Designing a minibinder against a Sphingobacterium peptidase domain

The target is a peptidase S24/S26A/S26B/S26C domain-containing protein from Sphingobacterium.

Target sequence: MTIDITGSIQMSNNQFFDILLPFLEKGKPIKINVVGNSMRPFICNGDQVILANCAVDELKIGRVVLANYRNKFVLHRIISIKGRKICLAGDGNTHQIEIISPSDVKAIAIAASRNSRDLHLNAKINIGLSMLWYYLRPLRKIWRKLKQTTQL

Starting binder: GDVTYRIPYTVWPNGDAYLEAEVTLPDGRVTRQSYFIRRDDDPDAPIELDGYLDDGDEPEEITVEVPAREFLRRVLERARQ

Predicted structure:
Amino acid sequence: MTIDITGSIQMSNNQFFDILLPFLEKGKPIKINVVGNSMRPFICNGDQVILANCAVDELKIGRVVLANYRNKFVLHRIISIKGRKICLAGDGNTHQIEIISPSDVKAIAIAASRNSRDLHLNAKINIGLSMLWYYLRPLRKIWRKLKQTTQL
Amino acid sequence: GDVTYRIPYTVWPNGDAYLEAEVTLPDGRVTRQSYFIRRDDDPDAPIELDGYLDDGDEPEEITVEVPAREFLRRVLERARQ
Repeated sequence: MTIDITGSIQMSNNQFFDILLPFLEKGKPIKINVVGNSMRPFICNGDQVILANCAVDELKIGRVVLANYRNKFVLHRIISIKGRKICLAGDGNTHQIEIISPSDVKAIAIAASRNSRDLHLNAKINIGLSMLWYYLRPLRKIWRKLKQTTQL
Repeated sequence: GDVTYRIPYTVWPNGDAYLEAEVTLPDGRVTRQSYFIRRDDDPDAPIELDGYLDDGDEPEEITVEVPAREFLRRVLERARQ
């Protein structure tokens, strides 16, 4: 057989992740390398995050999830769960909250590392520190405004 | 503007394959990566794909490691739809 198979597909970002997410259903975690600051200080640029399939009983306050929000994907922390509403926030963000349903959660972060060192993302102390960081958003907003005003 | 992907591919009879990932960003910029997958490679050997998350108004890049052969298989499966 001398015939090659040539073609192309075009897809949205959602459809791209639809190709990737079934790896999780087969019990194969997905490793991602983070480029960006949306989860600072707990997950920084260059960190690795291990994503796994998310069981319903793993949807808990303080966990980090990959979720669909308005046809886009975020990797953010669960800050509250009230009935069928899950509220997410990026750790580095002081103003945005994402409201999603449980069906919008596509994966859960089970580990994170930096330079091959485990960050202990889901240790109780680190979850506690991350929630404290979230509750400090009003002070972080004020500090950010003061910094802008004094940089003349 | 949305992030979109175009994946041209070629699979040769010997089992070698070539893929590109062309990513169009919301501002119209296009990035390209290419991958050559040899028949004799470890079937679980990873490729690194650029993916995008949205933390607000601008996409944030991530790199996702996936098994190359399985990713190719899913691309081909989707192309038949």

Every structure and binding outcome here is computed, and none is measured.

The first design changes binder P to L at position 67 and V to M at position 75. The proline rests on target F23, and the valine on target I9. The prediction is a far worse binder. It cannot be placed confidently on the target, so its contacts offer no explanation, and neither mutation can be singled out.

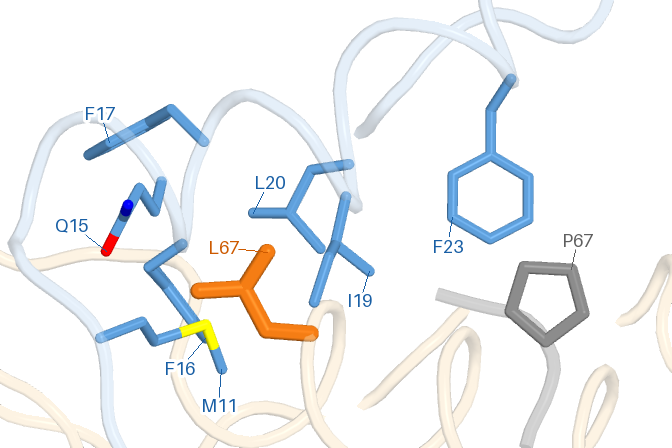
P67L laid onto the earlier pose near target L20 and F23, with the old side chain gray, the new one orange and target residues blue. Here and below, any dashes link polar atoms that lie close in one sampled model; only those that persist from model to model count as bonds in the text.

Next comes E to Y at position 65, where the glutamate forms a salt bridge and a backbone hydrogen bond with target K31. With tyrosine in place, the binder is predicted to match the starting design, which stays. The ring touches target K31, I32 and N33 and hydrogen bonds to N33. Losing salt bridges here and elsewhere may offset those gains.

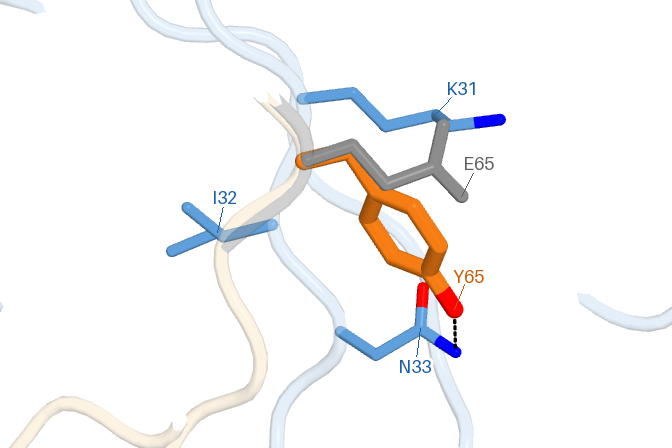
E65Y beside target K31, I32 and N33.

Another design pairs W to Y at position 12, which touches target D4, with E to T at position 65, opposite target K31. Computed binding strength is about level with the start, and neither mutation is kept. Tyrosine still meets target D4, while threonine retains only the backbone bond, suggesting that the salt bridge is dispensable.

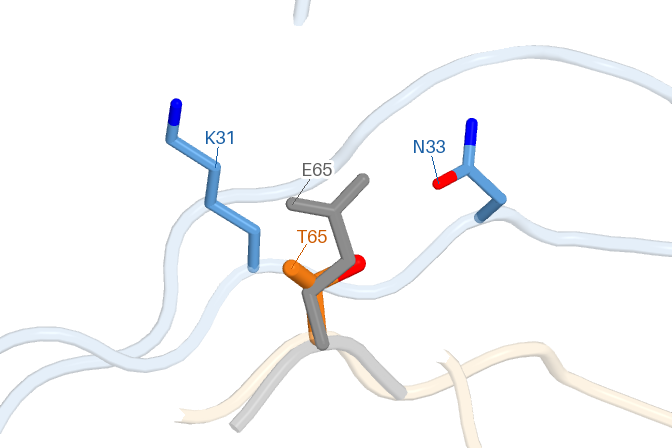
E65T beside target K31 and N33.

Changing V to Q at position 64 replaces a side chain nestled against target L20 and I32. The result is a much weaker predicted binder. Glutamine only grazes target L20 and K31, and binder F71 also loses its hold on target L20. A polar amide probably suits this greasy patch poorly, since burying it costs hydrogen bonds to water.

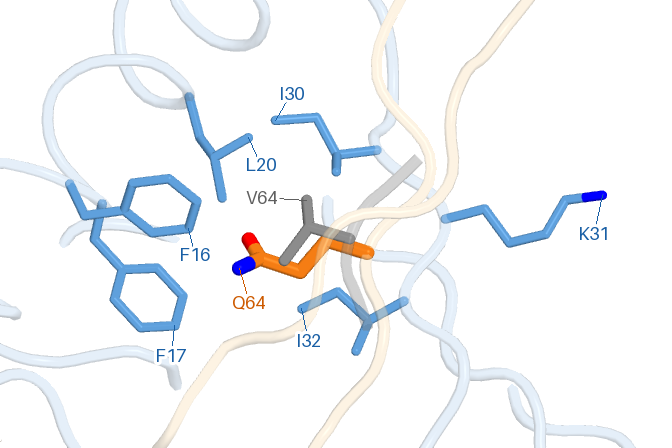
V64Q among target L20, K31 and I32.

The next mutation is T to S at position 63, whose backbone bonds to target N33. With serine there, the binder is expected to perform much like the start, which remains the best design so far. Serine touches target N33 and preserves the backbone bond, so threonine's methyl group seems to add little.

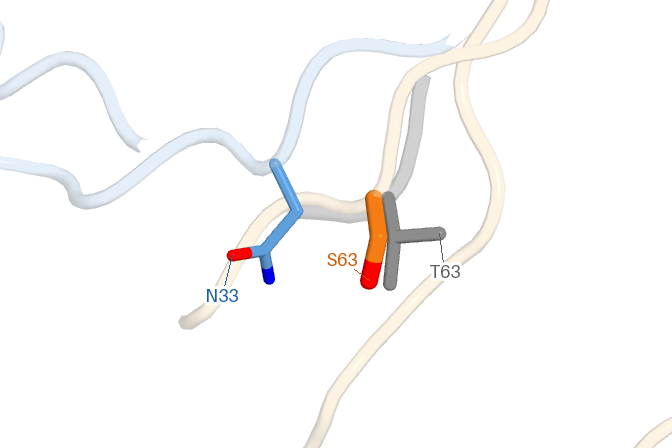
T63S beside target N33.

Three mutations now come together: W to Y at position 12, P to S at position 13 and T to I at position 63. The old residues meet target D4, target T2 and I3, and the target N33 backbone, respectively. Predicted binding is stronger than for the start, and all three carry forward. Tyrosine lies against target I3, serine hydrogen bonds to target T2, and isoleucine adds a hydrophobic contact with target V35. Either region could supply the gain.

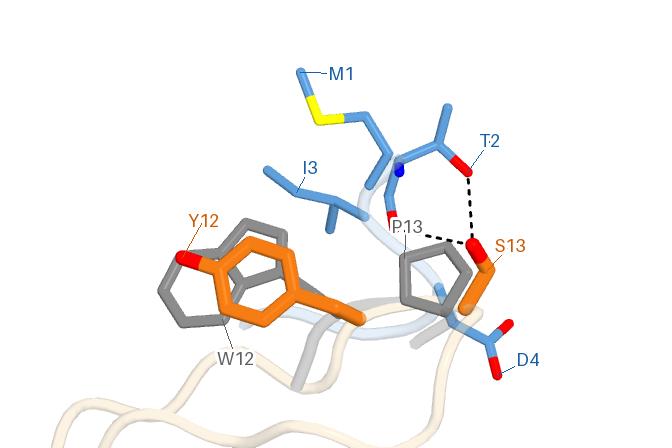
P13S and W12Y along target M1, T2, I3 and D4.

On this new background comes E to S at position 65, where glutamate still touches target K31 and bonds to its backbone. The prediction is a better binder, and the mutation stays. Serine keeps the backbone bond and adds nothing new, so the contacts do not explain the improvement.

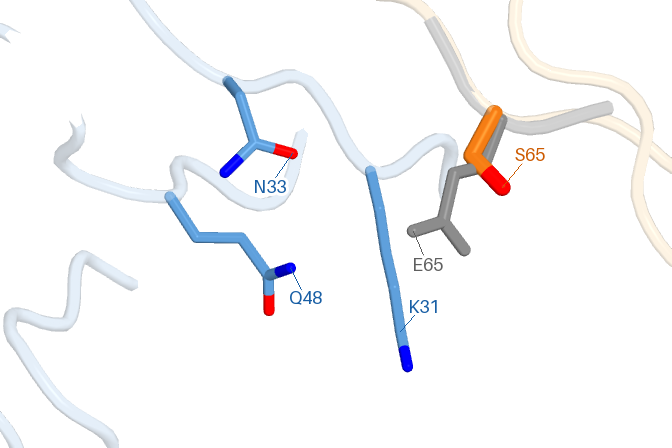
E65S near target K31, N33 and Q48.

The following design changes Y to H at position 52, whose backbone hydrogen bonds to target N13. With histidine in place, the binder is predicted to underperform the best design so far, so tyrosine stays. The bond survives, although binder I63 loses touch with target V35. The local contacts give no clear cause.

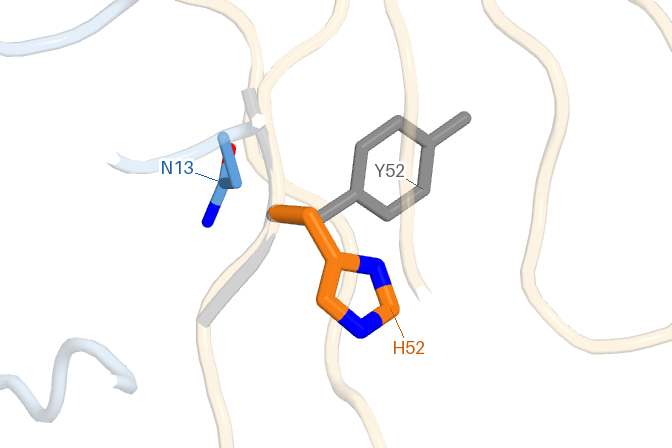
Y52H beside target N13.

Next are L to R at position 49, E to K at position 60 and F to R at position 71. The leucine touches target F16, the glutamate hydrogen bonds to target N37 and S38, and the phenylalanine covers target F16, I19 and L20. Modelled binding strength falls far below that of the best design so far, and no reliable bound arrangement emerges. Putting charges against a hydrophobic helix face is a plausible cause, but so is reversing the charge at position 60.

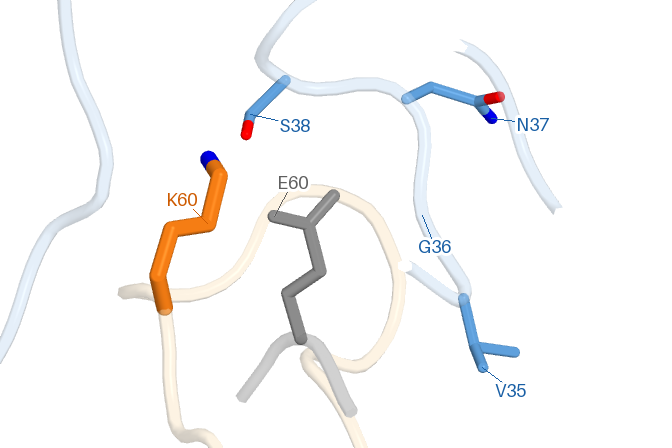
E60K laid onto the earlier pose beside target V35, G36, N37 and S38.

Another design combines T to K at position 4, I to N at position 62 and I to L at position 63. The threonine only brushes target M11, binder I62 sits against target F17 and I32, and binder I63 meets target V35. This gives a far poorer predicted binder. Lysine remains peripheral, asparagine leaves target F17 and bonds to the target V35 backbone, and leucine shifts to target N33. Binder E60 also loses its hydrogen bonds. Reduced hydrophobic packing may unsettle this strand, though no mutation is isolated.

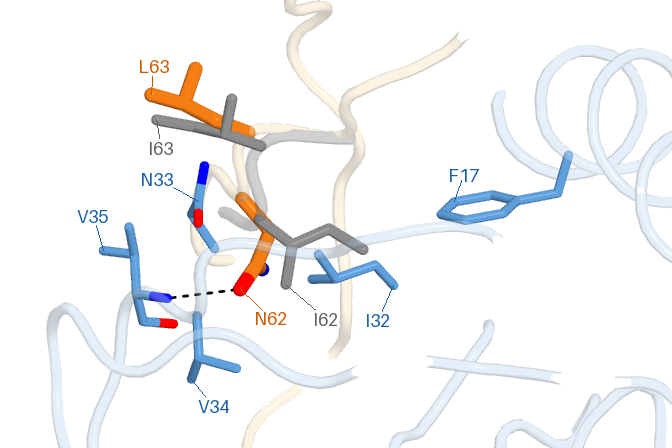
I62N and I63L near target F17 and I32 through V35.

Now come G to A at position 51, which scarcely reaches target F16, and E to K at position 61, which touches target V35 and pairs with its backbone. With both in place, the binder is predicted to outbind the best design so far, and both are kept. Alanine settles against target F16 and F17, while lysine preserves the glutamate's contacts. The added methyl may fill a small hydrophobic gap, although the charge change could also contribute.

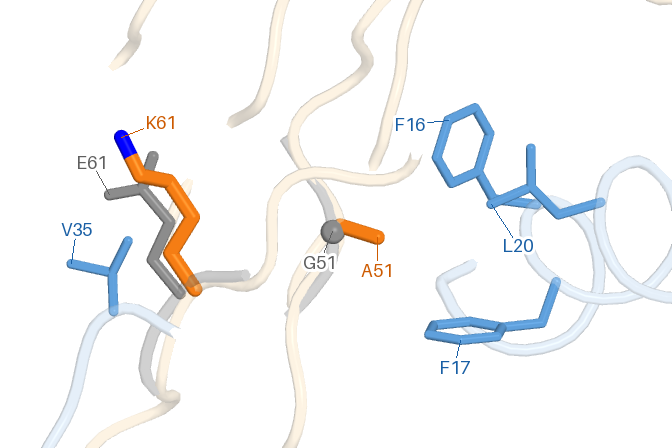
E61K and G51A with target F16, F17, L20 and V35.

The next design changes Y to I at position 5, Y to N at position 9 and L to Y at position 53. Binder Y5 touches target S12, N13 and F16, binder Y9 lies along target T6 through S8, and the leucine meets target F73 and L75. Expected binding is far weaker than for the best design so far. Isoleucine loses the hydrogen bond to target N13, asparagine contacts only target G7, and the new tyrosine adds target V74. Strand pairing persists, so lost aromatic coverage or crowding at position 53 may be responsible.

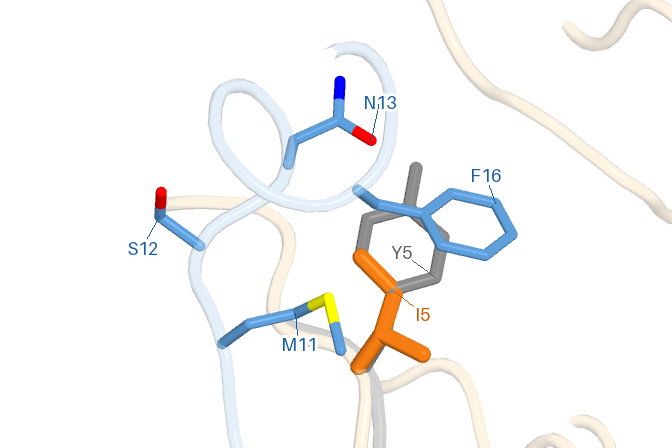
Y5I beside target M11, S12, N13 and F16.

Changing E to R at position 48 alters a residue with no consistent target contact. The prediction is essentially no change in binding, and the mutation is not kept. Arginine reaches target N33 with a hydrogen bond, which perhaps only repays the cost of ordering a long, flexible side chain.

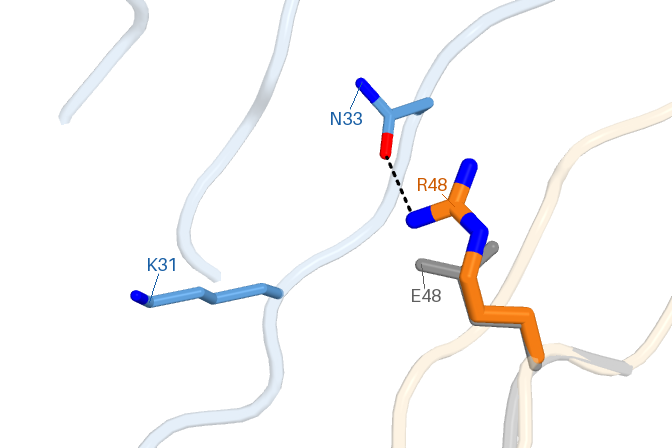
E48R near target K31 and N33.

Then S to P at position 13 restores the starting residue where serine hydrogen bonds to target T2. With proline back, the binder is predicted to match the best design so far, which keeps its serine. Proline trades those bonds for packing against target T2 and I3. The two seem interchangeable here, so serine alone is unlikely to explain the gain when it was introduced.

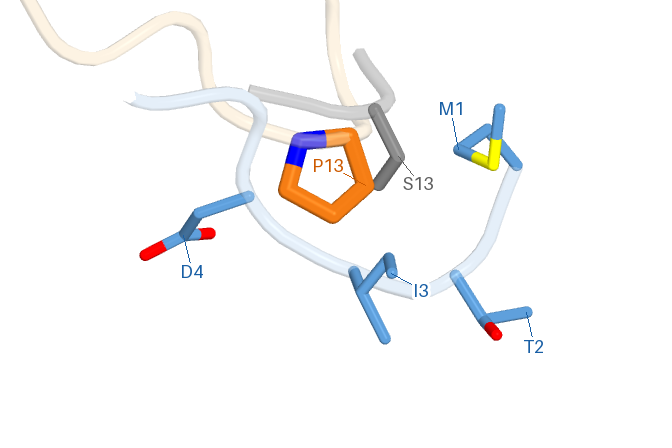
S13P along target M1 through D4.

Another pair is Y to F at position 9, lying along target T6 through S8, and G to N at position 56, just within reach of target Q96. Computed binding strength is about level with the best design so far, and neither is adopted. Phenylalanine covers the same stretch, and asparagine rests against target Q96. The ring at position 9 probably matters more than its hydroxyl.

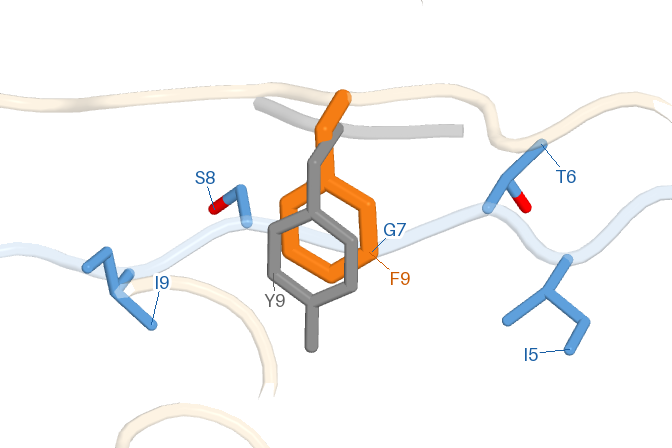
Y9F along target I5 through I9.

Changing P to N at position 67 replaces the ring that rests on target F23. Binding is predicted to be about unchanged, and proline stays. Asparagine hardly reaches target F23, so this contact looks dispensable. The first design's large predicted loss therefore more likely reflects leucine here, methionine at position 75, or their combination.

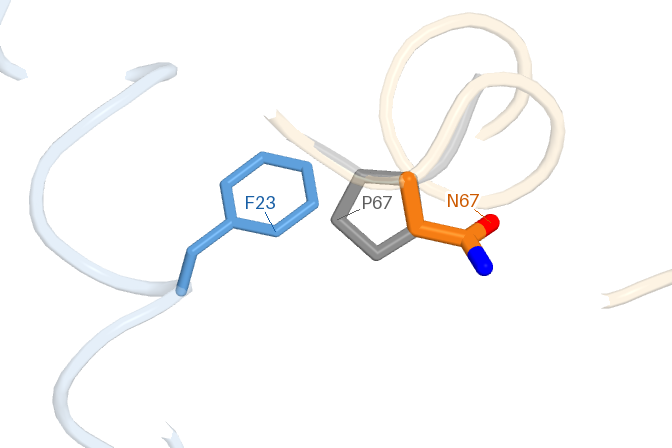
P67N beside target F23.

The best design overall carries W12Y, P13S, G51A, E61K, T63I and E65S. It is predicted to bind far better than the start, with a confidently modelled interface.

Final binder: GDVTYRIPYTVYSNGDAYLEAEVTLPDGRVTRQSYFIRRDDDPDAPIELDAYLDDGDEPEKIIVSVPAREFLRRVLERARQ

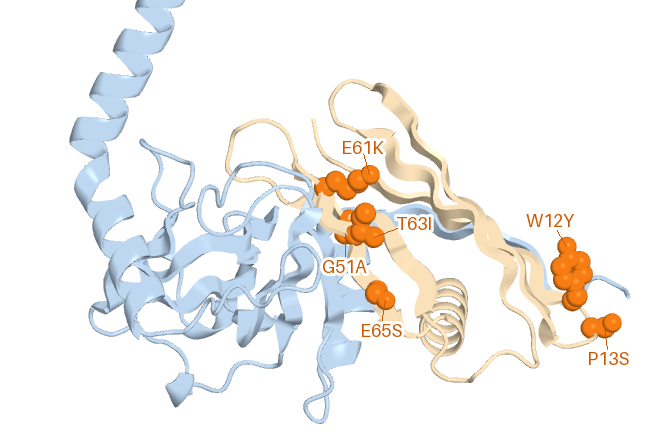
The final complex, with the target pale blue, the binder pale orange and side chains that differ from the start as orange spheres.

The predictions favor a binder that pairs backbones with two target stretches: binder positions 5 to 11 run along target D4 to M11, and positions 61 to 65 along target K31 to V35. Favored designs have tyrosine at position 5, an aromatic ring at 9, isoleucine at 63 and serine at 65, with binder E60 hydrogen bonding to the target's N37 and S38 loop.

They also favor nonpolar cover for target F16, F17, I19, L20 and I32, supplied by binder L49, a small A51, I62, V64 and F71. Polar or charged replacements there are best avoided. That evidence is cleanest at position 64, since the others change only in combination. Binder positions 13, 48 and 67 tolerate some variation, and an extra hydrogen bond to target N33 brings no predicted gain. What the predictions favor most is intact strand pairing alongside a well-covered hydrophobic patch.